How does a binder grip a surface where greasy side chains lie among charged groups and exposed backbone? Covering nonpolar atoms is generally favorable, but each polar group taken out of water needs a new partner. That is the problem facing a nanobody (VHH) at this site on large ribosomal subunit protein uL23 from Nitrososphaeria.

Target sequence: MSKEIDDNIHSIILRPYITEKTFNLIEKENKLTFIVADSASKKDVSEAIKTMYEGNVKEVNIFRTIQGKKAIIRFVKDDEARQLATRLGLV

Starting nanobody: QVQLVESGGGLVQAGGSLRLSCAASGSISGNLPMGWYRQAPGKQRELVAAITISDRPYYADSVKGRFTLSRDNAKNTVYLQMNSLKPEDTAVYYCNVEFPGQYWGQGTQVTVSS

The two are predicted to dock like this:
């Protein structure tokens, strides 16, 4: 099976994942959570955030759940997750 | 719910130009990343050009220098100016907005004859 093309950075981030827990991650740990493409690697997610959303990514953690593949992204600059969430209309 | 409508496709001779438009309507917040993809018969859909949350355009190597992507945020519309068209550019061109969710238009056919 072919996977998504590596240069397909626009189709990696599918939708935000906002719950009481992930909202606390924004405020307390400078982390933002998304549902991502099933084929996405940590590198794909990092590149997509850096390129299309212009975020300063420090760390990406990926795990699979019943809602799909989730990525938790930690940002370099303080308060950057909240600022990006605001630009995206999430907070 | 977001609806995307592509327009501007057609038949053109090699070396000619076309301008594609993608109008977005519905619940759209801010300057979301948007892109143009194309799919030729028997091939996988490929990214042609994309514009970032800050209106910075990116292009596939095969179209750099020939295609220009721009956005009119007041109209929620993205334009793809395609110059110096080649038969290899023949494809259905699709517009996409990635967020909040994957939304795709119906596609517009571009046919470049030699």
């Amino acid at each position: 099976m072919s996977k998504e093309i590596d240069d397909n950075i626009h189709s990696i981030i599918l939708r935000p994942y906002i719950t009481e827990k992930t909202f606390n991650l924004i405020e307390k740990e400078n982390k933002l959570t998304f549902i991502v493409a099933d084929s996405a690697s940590k590198k794909d997610v990092s590149e997509a955030i850096k390129t299309m959303y212009e975020g300063n990514v420090k760390e990406v953690n990926i795990f699979r759940t019943i809602q799909g593949k989730k990525a938790i992204i930690r940002f370099v600059k303080d308060d950057e997750a909240r600022q990006l969430a605001t630009r995206l209309g999430l907070v | 719910q977001v609806q995307l409508v592509e327009s501007g496709g057609g038949l053109v001779q090699a070396g000619g130009s076309l301008r594609l438009s993608c109008a977005a309507s519905g619940s759209i917040s801010g300057n979301l990343p948007m892109g143009w993809y194309r799919q030729a018969p028997g091939k996988q859909r490929e990214l042609v050009a994309a514009i970032t949350i800050s209106d910075r355009p990116y292009y596939a190597d095969s179209v750099k220098g020939r295609f220009t992507l721009s956005r009119d945020n007041a109209k929620n519309t993205v334009y793809l100016q395609m110059n110096s068209l080649k038969p290899e550019d023949t494809a259905v061109y699709y517009c996409n907005v990635e967020f909040p969710g994957q939304y795709w238009g119906q596609g517009t056919q571009v046919t470049v004859s030699s």

The structures and binding effects here may be plausible, but all are computed and none is measured. Numbering runs sequentially along each chain, not by an antibody scheme. Every replacement is made in the nanobody, on the running best, which at first is the starting design.

## Trial 1: F99->H

Q: F99, in the binder's CDR3 loop, rests against target R15, P16, F34, L88 and L90. What does F99->H do?

A: Predicted affinity decreases sharply, and no reliable binding pose emerges. Histidine keeps a ring, but is probably too polar for this largely hydrophobic patch. The starting design stays.

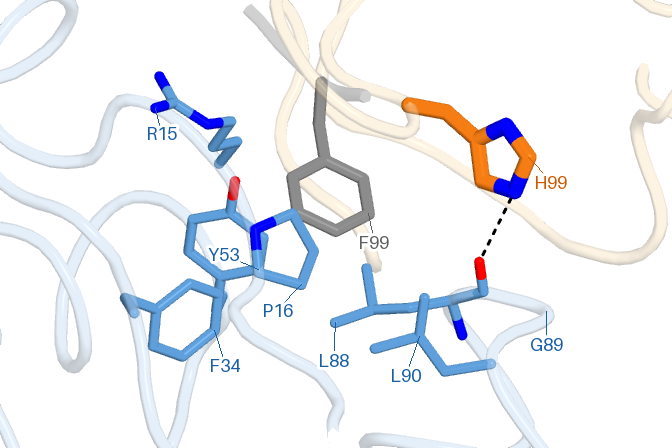
F99->H, with the old side chain gray, the new one orange and target residues blue, including P16, F34, L88 and L90. The close-ups each come from a single predicted structure, whose polar contacts are dashed; the discussion ignores those that don't recur across predictions.

## Trial 2: P33->F

Q: P33 in CDR1 lies against target M52 and Y53. How does P33->F fare?

A: It is far inferior by the score, and the binder cannot be placed with confidence. The phenyl ring may not fit, or the loop may need proline's constrained backbone.

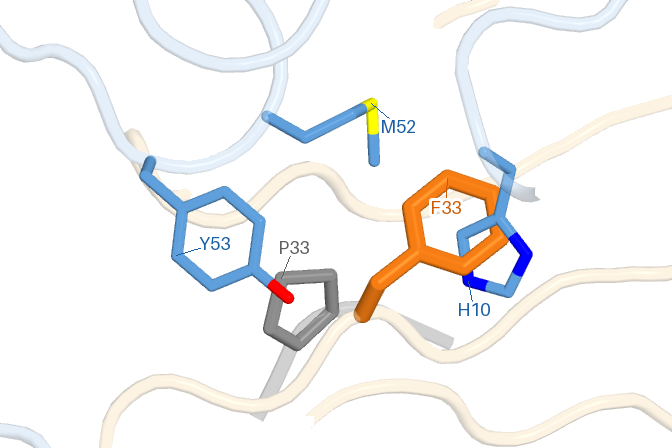
P33->F laid onto the earlier pose, beside target H10, M52 and Y53.

## Trial 3: M34->N

Q: M34 in CDR1 only grazes target H10. What follows from M34->N?

A: A large decrease in predicted affinity follows, with no dependable pose. So faint a contact cannot explain this. The side chain here usually points into a nanobody's core, where a polar amide could disturb the fold.

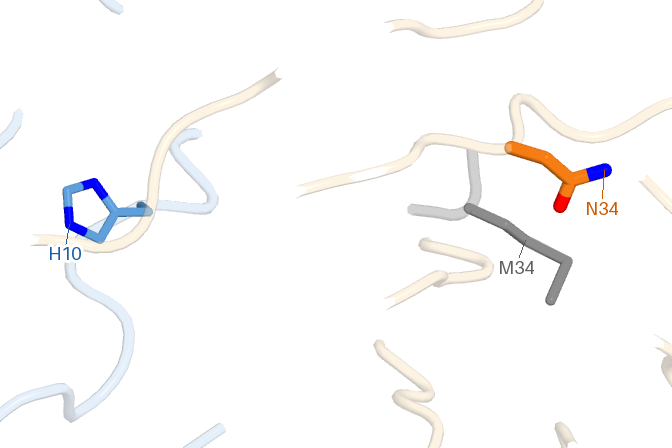
M34->N beside target H10.

## Trial 4: I51->W

Q: I51 in CDR2 makes marginal contact with target M52. What happens with I51->W?

A: The variant is far inferior by the score, and its pose is uncertain. Isoleucine probably serves the binder's internal packing, which may have no room for tryptophan.

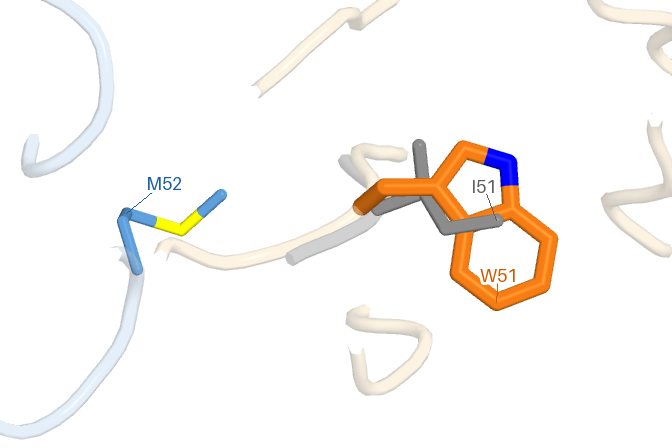
I51->W superimposed on the earlier pose, near target M52.

## Trial 5: E98->N

Q: E98 in CDR3 touches target H10 and I13 and hydrogen-bonds to the backbone of target I12 and I13. What does E98->N bring?

A: Predicted affinity increases, and this becomes the running best. N98 hydrogen-bonds to the backbone of target H10 and I13 and meets target L14. A short, neutral amide can both donate and accept hydrogen bonds, which plausibly suits exposed backbone.

The pose also shifts, so the benefit may not be purely local. Binder L32 reaches target L88 and binder F99 reaches target I13, while hydrogen bonds from binder Y37 to target H10 and binder T52 to target E54 disappear.

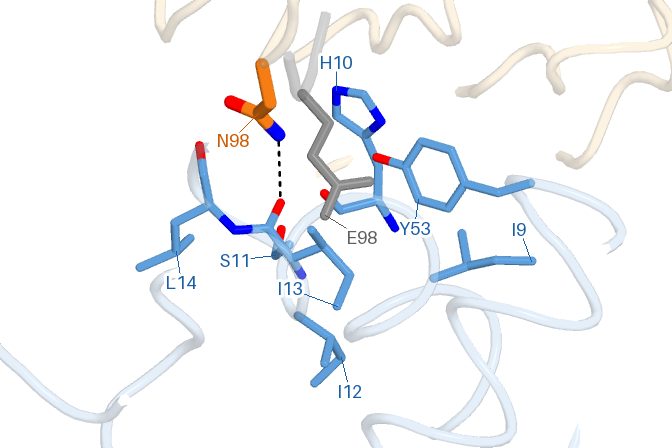
E98->N with target H10, I12, I13 and L14.

## Trial 6: Q102->L

Q: Q102 in CDR3 skims target L14 and R15. How does Q102->L compare?

A: It is inferior by the score and is dropped. Leucine only brushes target L14, R15 and P16. Some contacts form elsewhere, but binder G35, N96 and N98 lose hydrogen bonds to target H10, which may account for the cost.

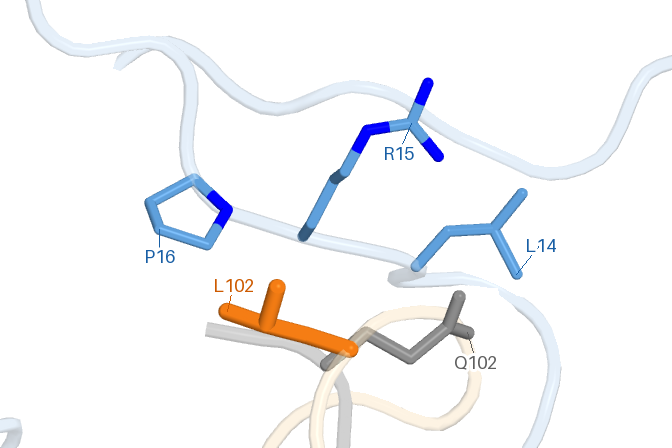
Q102->L near target L14, R15 and P16.

## Trial 7: T52->S

Q: T52 in CDR2 sits against target M52. What comes of removing a methyl group with T52->S?

A: The replacement is superior by the score and joins N98 in the running best. Serine keeps the contact with target M52. Binder Y37 regains its hydrogen bond to target H10 and binder Y58 meets target I5, although binder R56 approaches the like-charged target K3. The smaller residue may let its neighbors settle more comfortably.

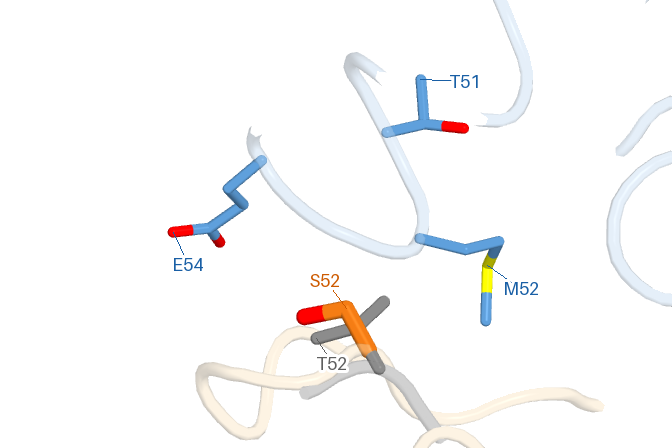
T52->S with target T51, M52 and E54.

## Trial 8: F99->G

Q: Binder F99 now contacts target I13, R15, P16, F34, Y53, L88 and L90. What is the effect of F99->G?

A: Predicted affinity decreases. Glycine scarcely reaches target R15 and P16, and binder Y37 loses its hydrogen bond to target S11. Lost hydrophobic packing is the likely cause. Histidine costs more in the starting design, perhaps because burying a polar ring is worse than leaving a gap.

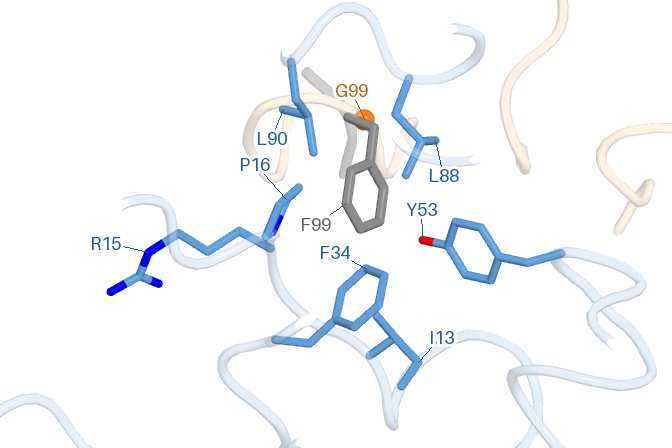
F99->G among target I13, P16, F34, Y53, L88 and L90.

## Trial 9: P33->Y

Q: Binder P33 still rests on target M52 and Y53. Where does P33->Y lead?

A: It leads to a steep decrease in predicted affinity, without a trustworthy pose. Tyrosine behaves like phenylalanine, suggesting that this position needs proline's compactness, its rigidity or both.

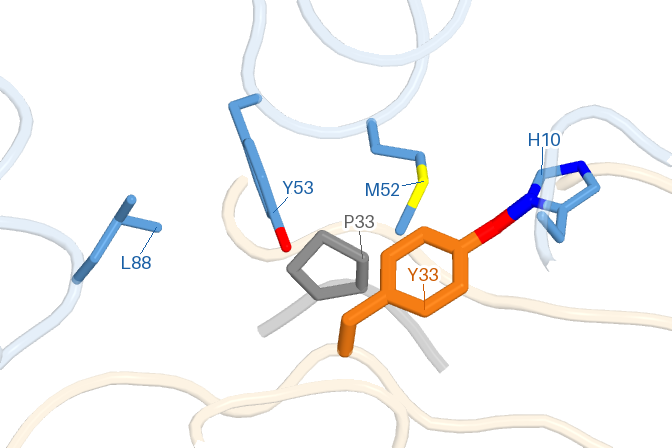
P33->Y with target H10, M52, Y53 and L88.

## Trial 10: I53->V

Q: I53 in CDR2 hydrogen-bonds backbone to backbone with target M52 and leans on target Y53, E54 and R87. How does I53->V perform?

A: Valine is inferior by the score. It keeps those partners and even adds a hydrogen bond from its backbone to target R87, so the contacts do not explain the result. Isoleucine may simply fill the space better.

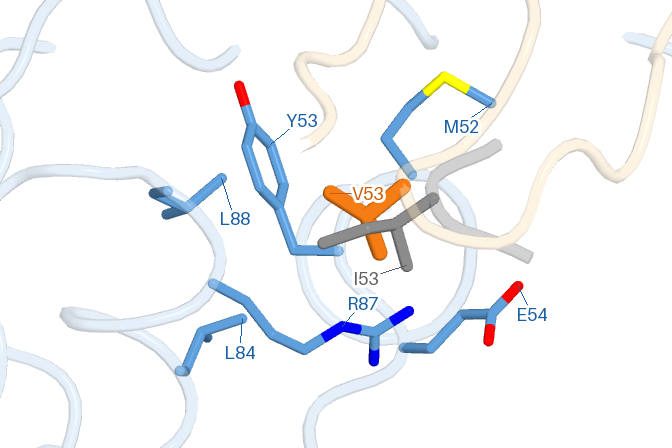
I53->V with target M52, Y53, E54 and R87.

## Trial 11: L32->F

Q: L32 in CDR1 touches target L88. What results from L32->F?

A: Predicted affinity is essentially unchanged, and the running best keeps leucine. Phenylalanine also meets target L88, while binder F99 loses touch with target I13 and Y53, and binder R56 parts from target K3. The extra bulk seems to bring no net benefit.

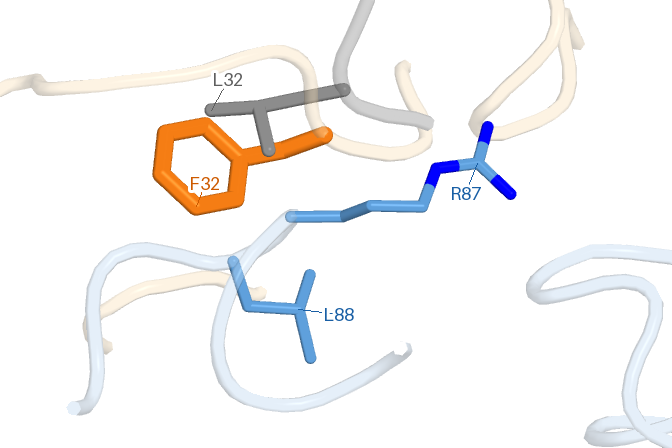
L32->F beside target R87 and L88.

## Trial 12: L32->V

Q: With binder L32 still against target L88, what results from L32->V?

A: This variant is superior by the score, so the running best now carries V32, S52 and N98. Valine touches the same target L88, and the contacts offer no explanation. A compact, branched side chain may suit the loop better than leucine or phenylalanine does.

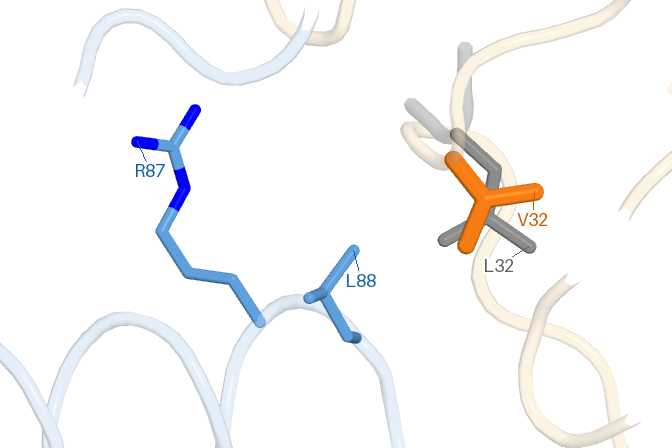
L32->V beside target R87 and L88.

## Trial 13: Y58->D

Q: Y58 in CDR2 now lies on target I9 and M52. What does Y58->D do?

A: Predicted affinity decreases greatly, and no convincing pose is found. A short, charged carboxylate is probably a poor substitute for a ring covering nonpolar side chains.

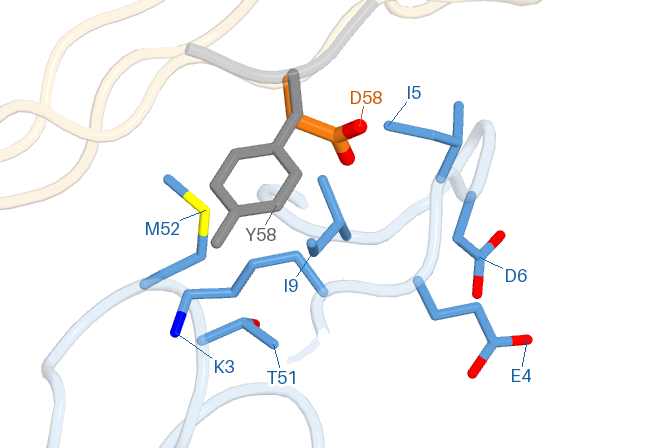
Y58->D laid onto the earlier pose, near target E4, D6, I9 and M52.

## Trial 14: N98->G

Q: In the running best, binder N98 hydrogen-bonds to the backbone of target I13 and touches target L14. How does N98->G fare?

A: By the score it is far inferior. Glycine's backbone hydrogen-bonds to target Y53, but the asparagine contacts vanish. Despite some gains elsewhere, binder V32 leaves target L88 and binder Y37 loses its hydrogen bond to target H10. The amide may help hold the wider interface in register.

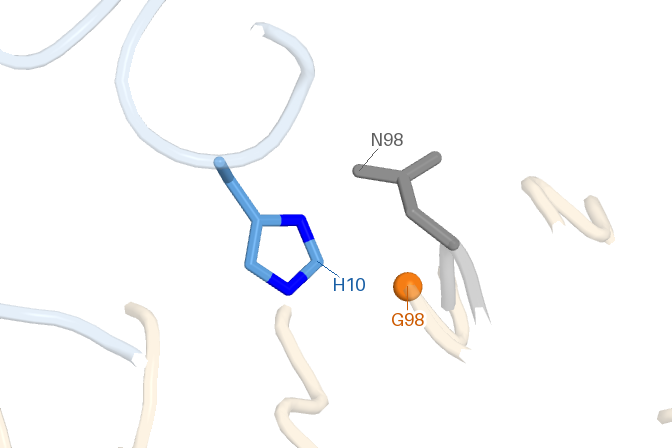
N98->G near target H10, with the old binder laid onto the new pose.

## Trial 15: N98->Q

Q: Binder N98 engages target L14 and the backbone of target I13. What if N98->Q lengthens it by one carbon?

A: Predicted affinity decreases. Glutamine instead lies against target H10 and hydrogen-bonds to its backbone, and binder V32 loses target L88. Since the amide is retained, its reach appears to matter.

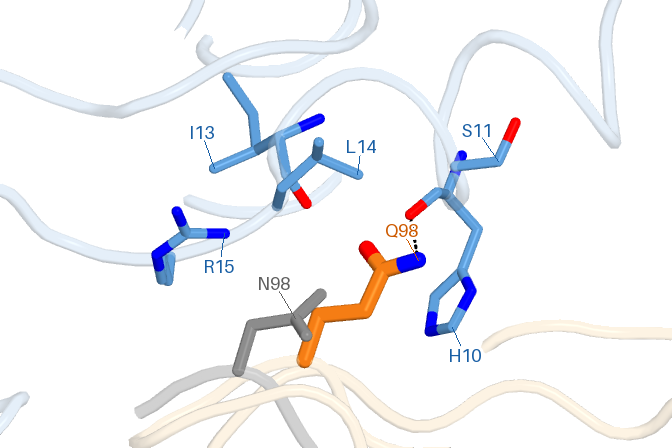
N98->Q with target H10, I13 and L14.

## Trial 16: Y58->K

Q: Binder Y58 covers target I9 and M52. What happens with Y58->K?

A: Lysine is inferior by the score. It makes only glancing contact with target T51 and M52, though binder N96 gains a hydrogen bond to target H10. It costs less than aspartate, perhaps because its longer chain and positive charge are better tolerated near target E4 and D6, but neither matches the ring.

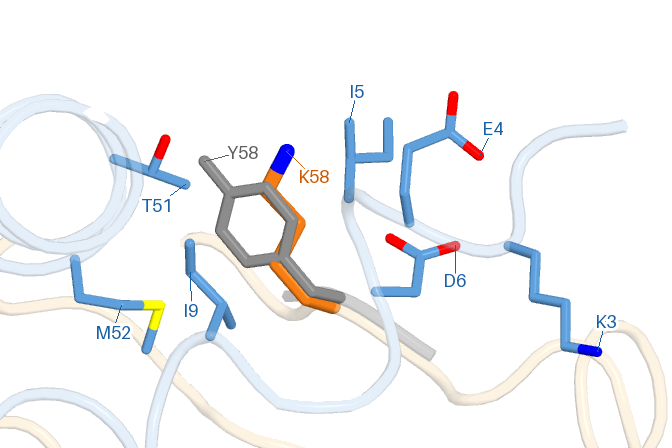
Y58->K near target E4, D6, I9, T51 and M52.

## Trial 17: N98->Y

Q: N98->Y puts an aromatic ring where the binder's amide meets target I13 and L14. What is the outcome?

A: There is a decrease in predicted affinity. Tyrosine lies against target H10, S11 and L14 but makes no hydrogen bond to target I13, and binder V32 again leaves target L88. Broader packing apparently does not make up for those losses.

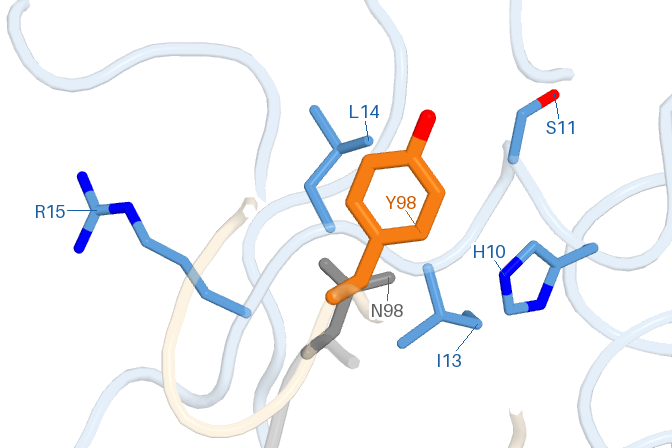
N98->Y with target H10, S11, I13 and L14.

## Trial 18: S54->T

Q: S54 in CDR2 hydrogen-bonds to target E54. What comes of adding a methyl group with S54->T?

A: The replacement is inferior by the score. Threonine keeps the hydrogen bond and adds packing against target E54, so the contacts leave the loss unexplained. Branching might strain this turn of the loop.

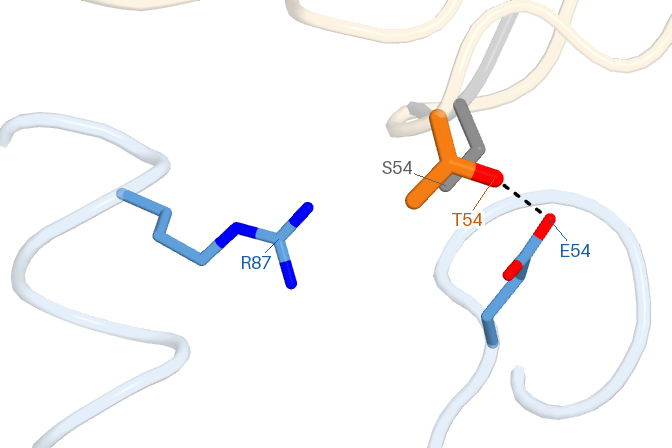
S54->T beside target E54 and R87.

## Trial 19: N98->E

Q: Binder N98 bonds to the backbone of target I13 and rests on target L14. How does N98->E, restoring the starting residue, fare alongside V32 and S52?

A: Predicted affinity decreases by a wide margin. Glutamate touches target H10 and S11 and hydrogen-bonds to target Y53 and the backbone of target S11. Binder L47 and Y59 gain contacts near the target's N-terminus, but binder V32 loses target L88 and binder F99 loses target I13. Glutamate fares worse than the similarly sized glutamine, suggesting a penalty for charge on top of length.

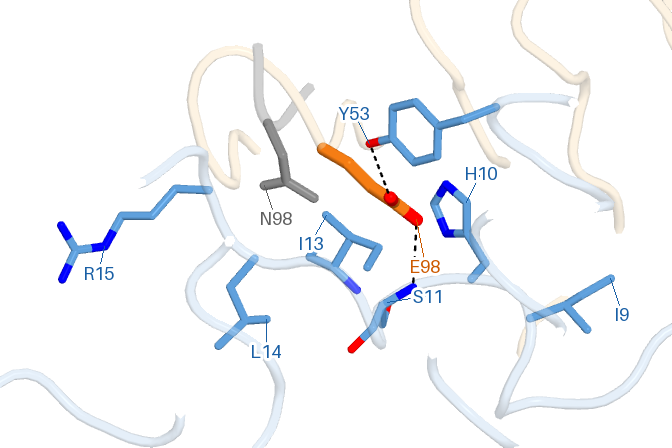
N98->E with target H10, S11, I13, L14 and Y53.

## The design and what the target wants

The overall best is the design from trial 12, carrying L32->V + T52->S + E98->N. It is far superior to the start by the score, and its interface is predicted with moderate confidence.

Final nanobody: QVQLVESGGGLVQAGGSLRLSCAASGSISGNVPMGWYRQAPGKQRELVAAISISDRPYYADSVKGRFTLSRDNAKNTVYLQMNSLKPEDTAVYYCNVNFPGQYWGQGTQVTVSS

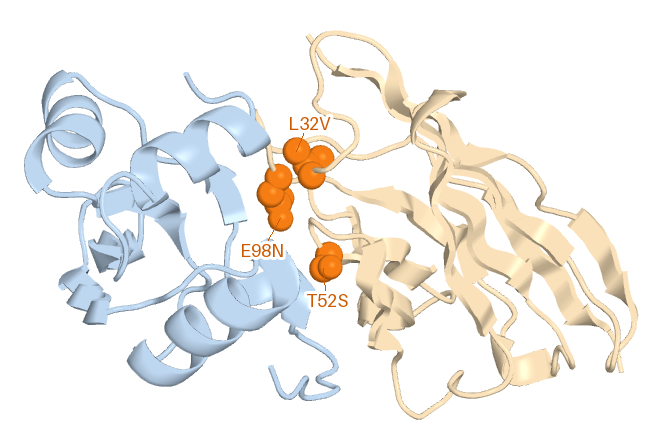
The whole final complex, with the target pale blue, the binder pale orange and the side chains from L32->V + T52->S + E98->N as orange spheres.

In CDR3, the predictions favor a short, neutral amide next to a nonpolar ring. Binder N98 hydrogen-bonds to the backbone of target I13, while binder F99 covers the patch formed by target I13, P16, F34, Y53, L88 and L90.

Around target M52 and Y53, they favor a close fit: compact proline at binder position 33, isoleucine at 53 with its backbone hydrogen bond, and the tyrosine ring at 58. Serine is preferred to threonine at binder positions 52 and 54, the latter bonding to target E54, and valine is preferred at 32, against target L88. Binder G35 and Y37 add modelled hydrogen bonds to target H10, though no trial tests them directly.

The predictions argue against aromatic bulk at binder position 33, either charge at 58, histidine or glycine at 99, and a longer, acidic or absent side chain at 98. They also favor keeping binder M34 and I51, which hardly meet the target but probably support the loops that do. Throughout, predicted affinity seems to depend more on how well a side chain fits than on how many neighbors it touches.